# A nanobody against a bacterial RNA-binding protein

Target, an RNA-binding protein (or one domain of it) from the Terrabacteria group: MIKLEIDTPYITLQQALKLSGIIGSGGSAKAILQQNLVLVNDIPEQRRGRKLIPGDQVIVFDETLLIEKSNHEH

Starting nanobody: EVQLVESGGGLVQAGGSLRLSCAASGRTSSIYAMGWFRQAPGKERTFVARILWDSGSIYYADSVKGRFTISRDNAKNTVYLQMNSLKPEDTAIYYCAALILSRTGTLSLYWGQGTQVTVSS

Predicted complex (target, then binder):
Amino acid sequence: MIKLEIDTPYITLQQALKLSGIIGSGGSAKAILQQNLVLVNDIPEQRRGRKLIPGDQVIVFDETLLIEKSNHEH
Amino acid sequence: EVQLVESGGGLVQAGGSLRLSCAASGRTSSIYAMGWFRQAPGKERTFVARILWDSGSIYYADSVKGRFTISRDNAKNTVYLQMNSLKPEDTAIYYCAALILSRTGTLSLYWGQGTQVTVSS
Repeated sequence: MIKLEIDTPYITLQQALKLSGIIGSGGSAKAILQQNLVLVNDIPEQRRGRKLIPGDQVIVFDETLLIEKSNHEH
Repeated sequence: EVQLVESGGGLVQAGGSLRLSCAASGRTSSIYAMGWFRQAPGKERTFVARILWDSGSIYYADSVKGRFTISRDNAKNTVYLQMNSLKPEDTAIYYCAALILSRTGTLSLYWGQGTQVTVSS
């Protein structure tokens, strides 16, 4: 499980997947999303622009990504 | 905490080139990845390129592949984006992003302030 802290109101699904490298050079994010292989809060998500907020969970392949709110005192 | 400072944006004619820089400062204990996104007026912020810090693995959006080159300077905690053969559709605010890995395994996402790139025909 990967915890991703953000200090913005949201991050889009594309931003999270592309920047983290979960969807690496081996696959297109569009194709993976269109095949219902990505779940947001246990529901298939096909929109790369889906806004993820703190508390949201993304499941893709064997990876789980948990979106968390950043603490300013880090 | 981490601050990202972008530079290198500006106005350029189509076919021209610009080089963007983004320096990470502050508590940069372990950079996991850095990259670039862009946002045109009225559009969503979209992926441009990223580099994984340890492996150097690079990935580009299809729309910039062959024209843009991402690179890094590990000693300066800096990522670069060389933009060649610029087109009017490349006009956007370009944002630097970084994932910083804590010693507990949490990735923290930071964004820069953005730098405007304007490509005139």

The site had two main parts. On a helical patch, target Gln15, Lys18, Leu19 and Ser20 met the binder's framework and CDR loops. Along a strand, target Lys3 and Glu5 formed backbone hydrogen bonds with the binder's CDR3, with target Ile2, Ile6 and Ile11 providing hydrophobic surface nearby.

All structures and binding effects described here were computed, not measured. Numbering is sequential along each chain and follows no antibody scheme. Every substitution was made in the binder, and each mutant was built on and compared with the baseline, the best design so far.

## Beside target Lys18 and Glu5

The first mutant combined Tyr59→Ser and Ser108→His. Tyr59, in CDR2, had rested against target Lys18 and Ser25, while Ser108, in CDR3, had hydrogen-bonded to target Glu5. Predicted binding went up, and the mutant became the baseline. Ser59 only grazed the tyrosine's partners, whereas His108 kept the hydrogen bond and added packing against Glu5. Either less bulk at 59 or more contact at 108 could have helped.

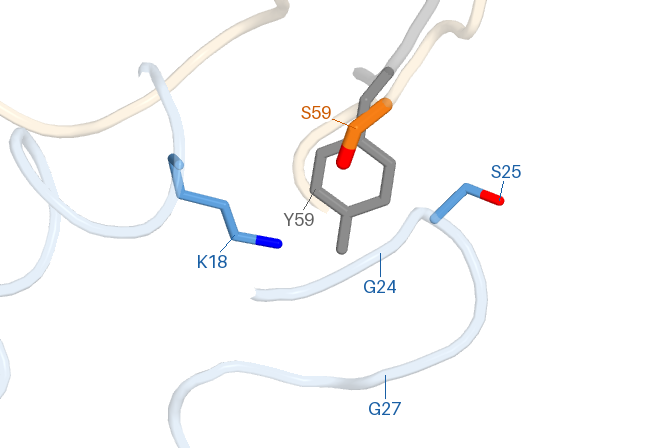
Tyr59→Ser near target Lys18 and Ser25, with the old side chain gray, the new one orange and target residues blue. Each close-up shows one of several predicted models, with close polar atoms joined by dashes; the text follows the consensus of the predictions, so the two can differ.

Next came Tyr32→Ser, Arg50→Met, Thr106→Lys and His108→Tyr. Tyr32 (CDR1) and Arg50 (CDR2) had hydrogen-bonded to the target backbone at Ser20 and Lys18, respectively. Thr106 had lain against target Lys3 and Glu5, and His108 had bonded to that glutamate. In sum, the prediction was a large setback. No reliable complex emerged, but lost hydrogen bonds to the helix were a plausible cause.

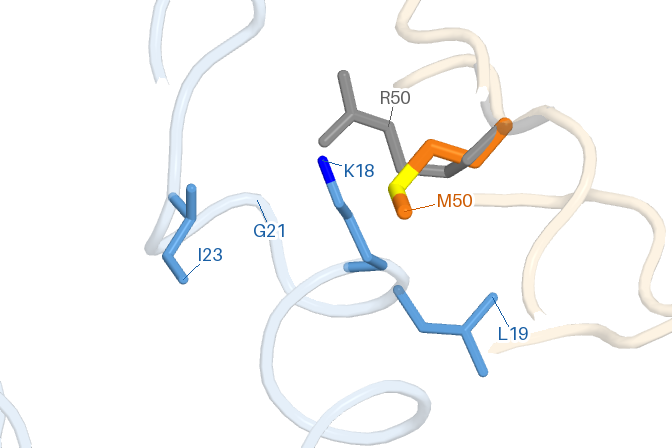
Arg50→Met, overlaid on the baseline's pose, near target Lys18 and Leu19.

Tyr32→Leu and Thr106→Ile were then joined by the reversions Ser59→Tyr and His108→Ser, altering side chains beside target Ser20, Lys3, Lys18 and Glu5, respectively. In this binder, the set sharply reduced predicted binding and left the new contacts uncertain. Arg50 was still present, so keeping it was evidently not enough.

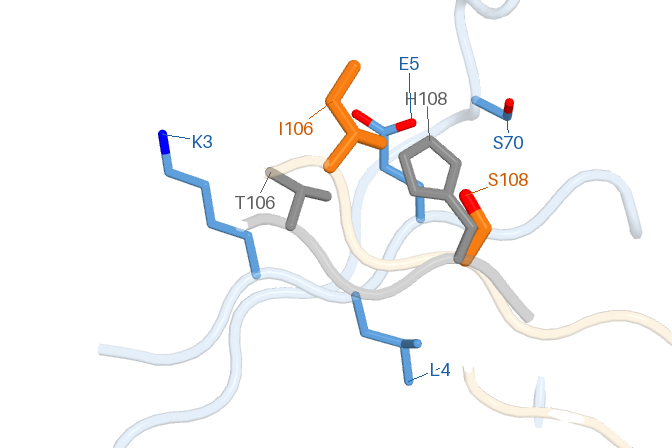
His108→Ser and Thr106→Ile, overlaid on the baseline's pose, near target Lys3 and Glu5.

## The helical patch and its neighbors

Tyr32→Lys and Arg50→Gln changed only the two residues bonded to the helix backbone, which had also covered target Ser20 and Leu19. With this pair, computed affinity fell steeply, and the binder could not be placed with confidence. Both replacements can donate hydrogen bonds, so shape and reach probably mattered at one or both positions.

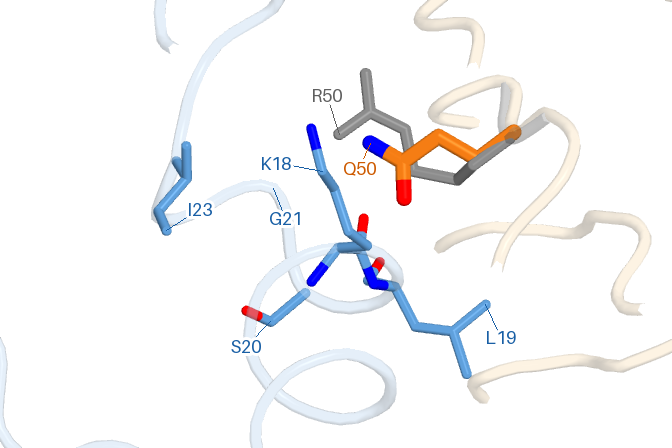
Arg50→Gln, overlaid on the baseline's pose, near target Lys18, Leu19 and Ser20.

Another mutant carried Tyr32→Ser, Ala33→Val, Arg50→Asn and Leu99→Phe. Alongside the Tyr32 and Arg50 contacts, Ala33 had brushed target Leu19, and Leu99 of CDR3 had pressed against target Leu19 and Ser20. Modeled binding seemed far weaker than for the baseline. There was no dependable structure, though shortening the polar side chains while enlarging the nonpolar ones may have spoiled the fit around Leu19.

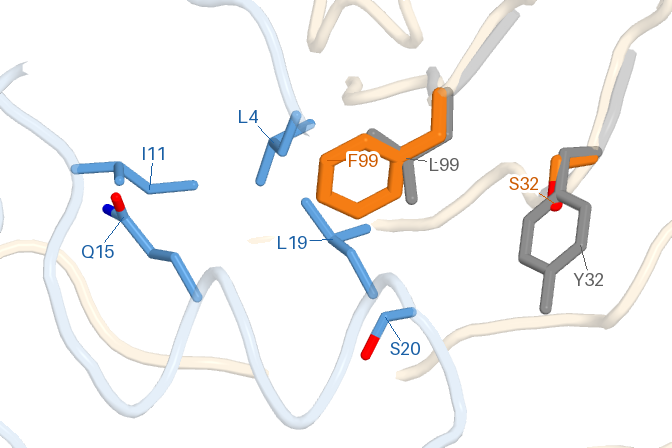
Leu99→Phe and Tyr32→Ser, overlaid on the baseline's pose, near target Leu19 and Ser20.

Tyr32→Ile and Arg50→Met, at the helix, were combined with Leu107→Val and Leu109→Met. Both leucines had paired with the target strand through their backbones, with Leu107 touching target Ile2 and Leu4, and Leu109 touching target Ile6 and Ile11. Modeling suggested that the set greatly loosened binding, and it gave no trustworthy arrangement. The loss of Tyr32 and Arg50 might have sufficed, so little could be concluded about the leucines.

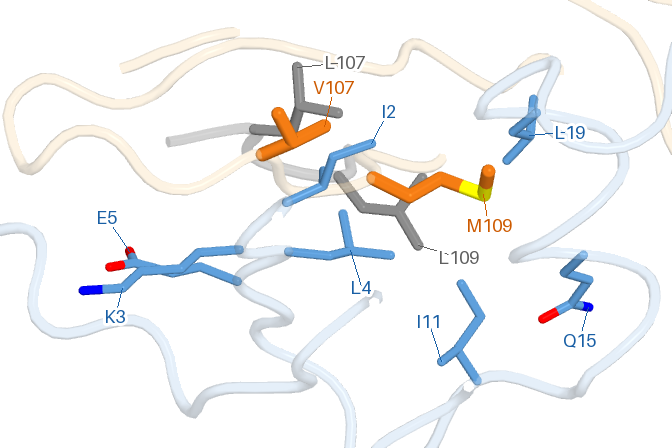
Leu107→Val and Leu109→Met, overlaid on the baseline's pose, near target Ile2, Leu4 and Ile11.

Arg50→Asn, Leu52→Asn, Ser59→Phe and Thr106→Ile followed. Arg50 and Ser59 had sat by target Lys18, Leu52 had skimmed target Leu19 through Gly21, and Thr106 had met the strand. Predicted binding went down sharply, with no well-defined complex. Tyr32 had been kept, so it too was insufficient. One possible cause was that asparagine could not reach as far as Arg50.

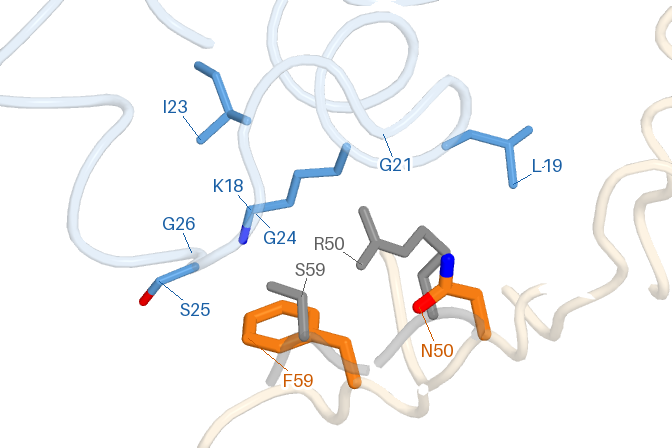
Arg50→Asn and Ser59→Phe near target Lys18, Leu19 and Ser25.

## The CDR2 rim and the CDR3 strand

The next substitutions were Leu52→Met, Ser59→Asp, Leu107→Arg and His108→Ser. Leu52 and Ser59 had made only glancing contacts, while Leu107 and His108 had lain along the target strand. The predicted result was an improvement, and all four were carried forward.

Asp59 formed a salt bridge with target Lys18, and Met52 settled against target Gly21. Arg107 preserved the backbone pairing and the contact with target Ile2, and Ser108 bonded to target Glu5. Binder Leu99 also traded target Ser20 for Leu4. The new charge pair was a reasonable explanation, although its effect was not isolated.

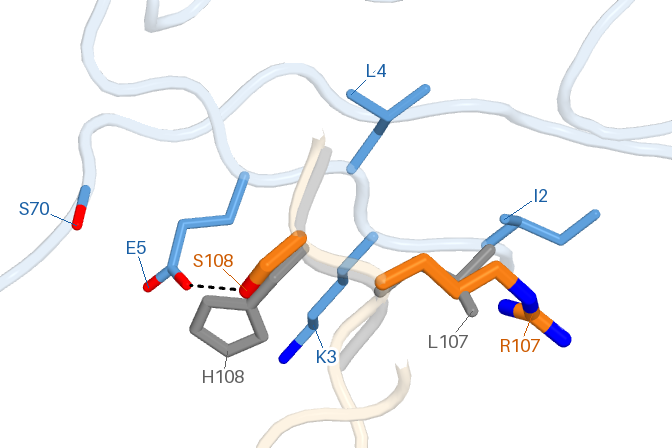
Leu107→Arg and His108→Ser near target Ile2, Lys3 and Glu5.

Asp59→Ala, Leu99→Val, Thr106→Asn and Leu109→Gln were made on this baseline. Asp59 had paired with target Lys18 and Thr106 had touched the strand, while the leucines had covered target Leu4, Leu19, Ile6 and Ile11. Together they greatly reduced predicted binding. The contacts could not be established, but a smaller residue at 99 and a polar one at 109 may have suited that hydrophobic surface poorly.

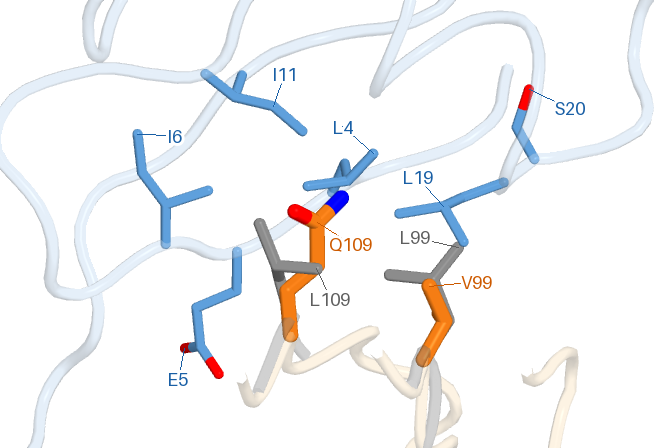
Leu109→Gln and Leu99→Val, overlaid on the baseline's pose, near target Leu4, Ile6, Ile11 and Leu19.

Asp59→Val, Ser102→Asn, Thr106→Tyr and Arg107→Lys replaced the partner of target Lys18 and three residues by the strand, of which Ser102 had scarcely reached target Glu5. With these, expected affinity fell a long way.

Val59 lost the salt bridge and leaned on target Ser25. Asn102 gained a hydrogen bond to target Glu5, Tyr106 added packing and a hydrogen bond with target Glu68, and Lys107 kept the arginine's contacts. Placing a nonpolar residue near Lys18 may have been costly, but the contacts did not explain so large a drop.

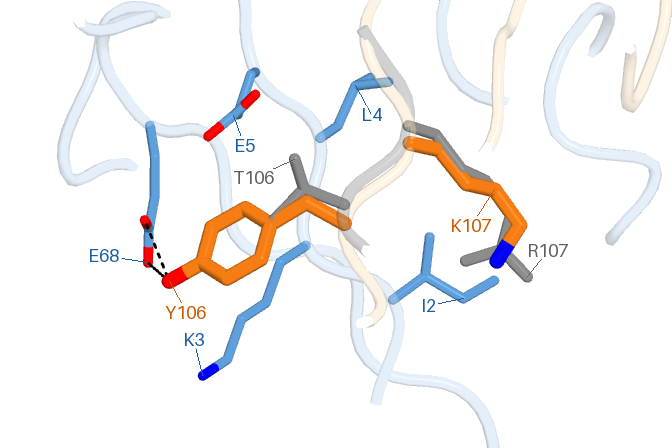
Arg107→Lys and Thr106→Tyr near target Ile2, Lys3, Glu5 and Glu68.

## Between strand and helix

Arg50→Glu, Leu99→Ile, Ser108→Pro and Leu109→Ser spanned the site. Arg50 and Ser108 had hydrogen-bonded to target Lys18 and Glu5, and the leucines had covered the hydrophobic surface. Computed binding appeared much weaker than for the baseline, with no credible placement. Chemistry offered several possible reasons: glutamate cannot donate arginine's hydrogen bond, proline can distort a strand, and serine buries little surface.

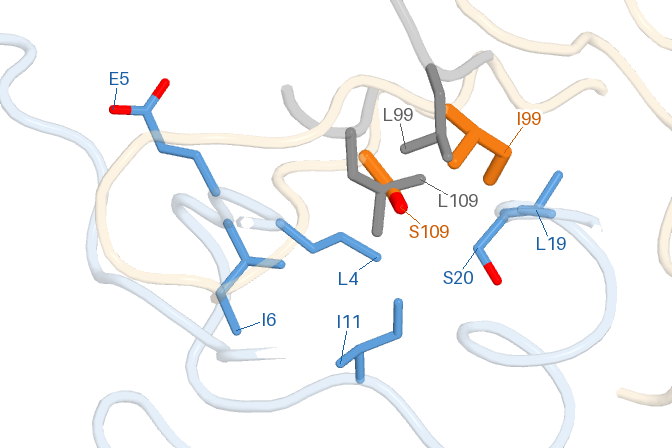
Leu109→Ser and Leu99→Ile, overlaid on the baseline's pose, near target Leu4, Ile6, Ile11 and Leu19.

Then came Met52→His, Ala97→Tyr, Leu99→Phe and Thr106→Glu. Met52 had touched target Gly21, Ala97 and Leu99 had shared target Leu19, and Thr106 had met target Lys3 and Glu5. The model pointed to much looser binding and left the geometry unresolved. Two new aromatic rings may have crowded Leu19, and Glu106 may have repelled Glu5.

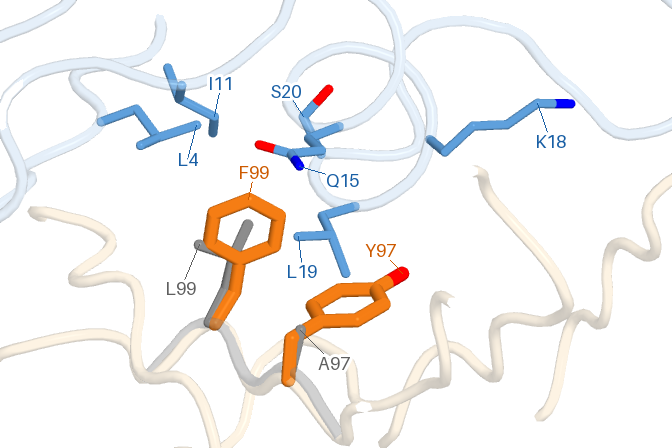
Leu99→Phe and Ala97→Tyr, overlaid on the baseline's pose, near target Leu4, Gln15 and Leu19.

A further mutant combined Asp59→Ser, Leu101→Arg, Arg107→Leu and Leu109→Phe. Asp59 had held the salt bridge, and Leu101 had lacked a steady partner. Arg107 had touched target Ile2, and Leu109 had touched target Ile6 and Ile11. Predicted binding went up, making this the baseline.

Phe109 kept the backbone bond to target Glu5 and nestled among target Leu4, Ile11, Gln15 and Leu19. Ser59 hydrogen-bonded to target Lys18 and the Gly24 backbone, Leu107 retained the strand contacts, and Arg101 found no lasting partner. Elsewhere, binder Glu44 engaged target Tyr10 and Thr12, while binder Met52 and Ala97 lost their contacts with target Gly21 and Leu19. The aromatic ring plausibly helped by bridging strand and helix, though it was never tested alone.

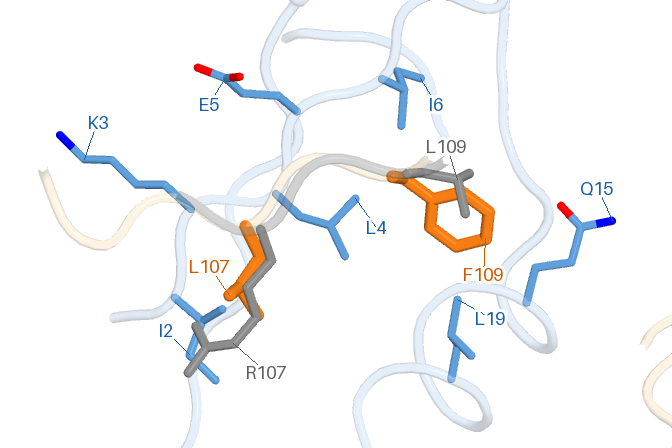
Leu109→Phe and Arg107→Leu near target Ile2, Leu4, Gln15 and Leu19.

## Around target Leu19 and the Gly24 loop

Gly35→Phe, Met52→Leu, Ser59→Asp and Tyr110→Asn were tried next. Gly35 and Tyr110 had lightly touched target Leu19 and His72, respectively. Met52 now lay against target Ser20, and Ser59 bonded to target Lys18 and Gly24. The prediction amounted to a major setback, without a reliable complex. Leu52 and Asp59 had each appeared in earlier baselines, so suspicion fell more on the other substitutions, particularly the bulky ring replacing glycine.

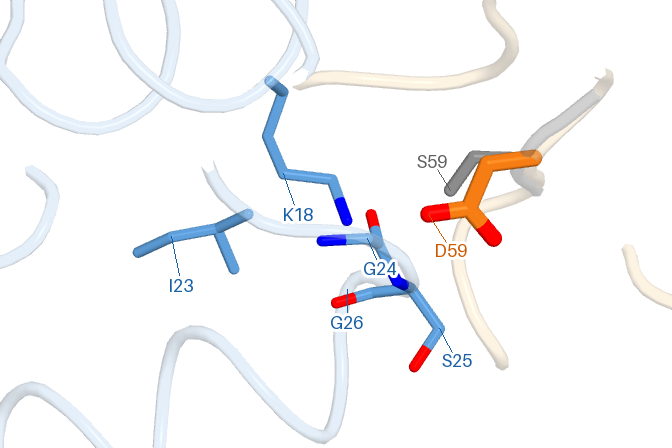
Ser59→Asp, overlaid on the baseline's pose, near target Lys18, Gly24 and Ser25.

Ala33→Met and Leu99→Tyr enlarged two neighbors of target Leu19, of which Leu99 had also contacted target Leu4 and Ser20. In this binder, the pair strongly reduced predicted binding. The new contacts were uncertain, but crowding or burial of the tyrosine hydroxyl could have been responsible.

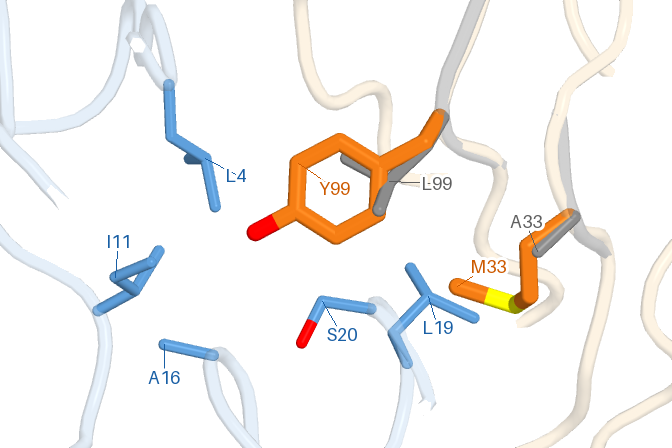
Leu99→Tyr and Ala33→Met, overlaid on the baseline's pose, near target Leu4, Leu19 and Ser20.

Ile58→Thr and Ser59→Tyr changed adjacent CDR2 residues. Ile58 had made no steady contact, whereas Ser59 had bonded to target Lys18 and Gly24. With this pair, computed affinity fell sharply.

Tyr59 rested on the same partners without the hydrogen bonds. Binder Phe37 lost contact with target Leu19, and binder Glu44 left target Tyr10 for a salt bridge with target Arg48. The larger side chain may have shifted the binder, although an effect of Thr58 could not be excluded.

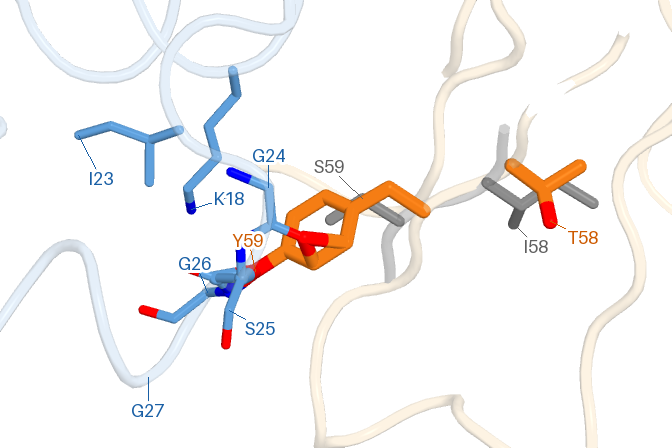
Ser59→Tyr and Ile58→Thr near target Lys18, Gly24 and Ser25.

## The whole interface

The best design overall: EVQLVESGGGLVQAGGSLRLSCAASGRTSSIYAMGWFRQAPGKERTFVARIMWDSGSISYADSVKGRFTISRDNAKNTVYLQMNSLKPEDTAIYYCAALIRSRTGTLSFYWGQGTQVTVSS

It differed from the start by Leu52→Met, Tyr59→Ser, Leu101→Arg and Leu109→Phe. It was predicted to bind far better, and its interface was modeled with confidence.

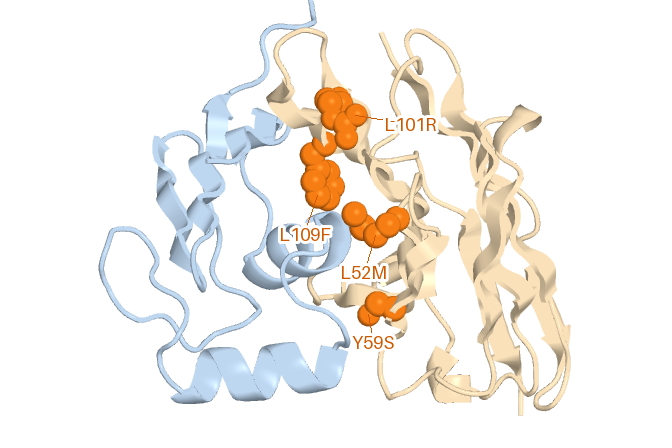
The final complex, with the target pale blue, the binder pale orange and side chains that differ from the start as orange spheres.

Along the target strand, the predictions favored backbone pairing through binder positions 107 and 109. Position 107 accepted leucine or arginine, and 108 accepted serine or histidine, both able to hydrogen-bond to target Glu5. Between strand and helix, they favored hydrophobic packing from binder Leu99 and Phe109, with framework Phe37, Phe47 and Trp111 covering the helical patch.

They also favored keeping binder Tyr32 against target Ser20, the long donor Arg50 at the backbone of target Lys18, and the compact Thr106 on the strand. Every mutant that replaced one of these or Leu99 fared much worse, though always with other substitutions present. Binder position 59 did best with a small polar partner for target Lys18, either serine or aspartate.

The combinations to avoid, on these predictions, put added bulk at binder positions 33, 35, 97 or 99, a polar side chain at 109, proline at 108, or an aromatic or nonpolar residue at 59.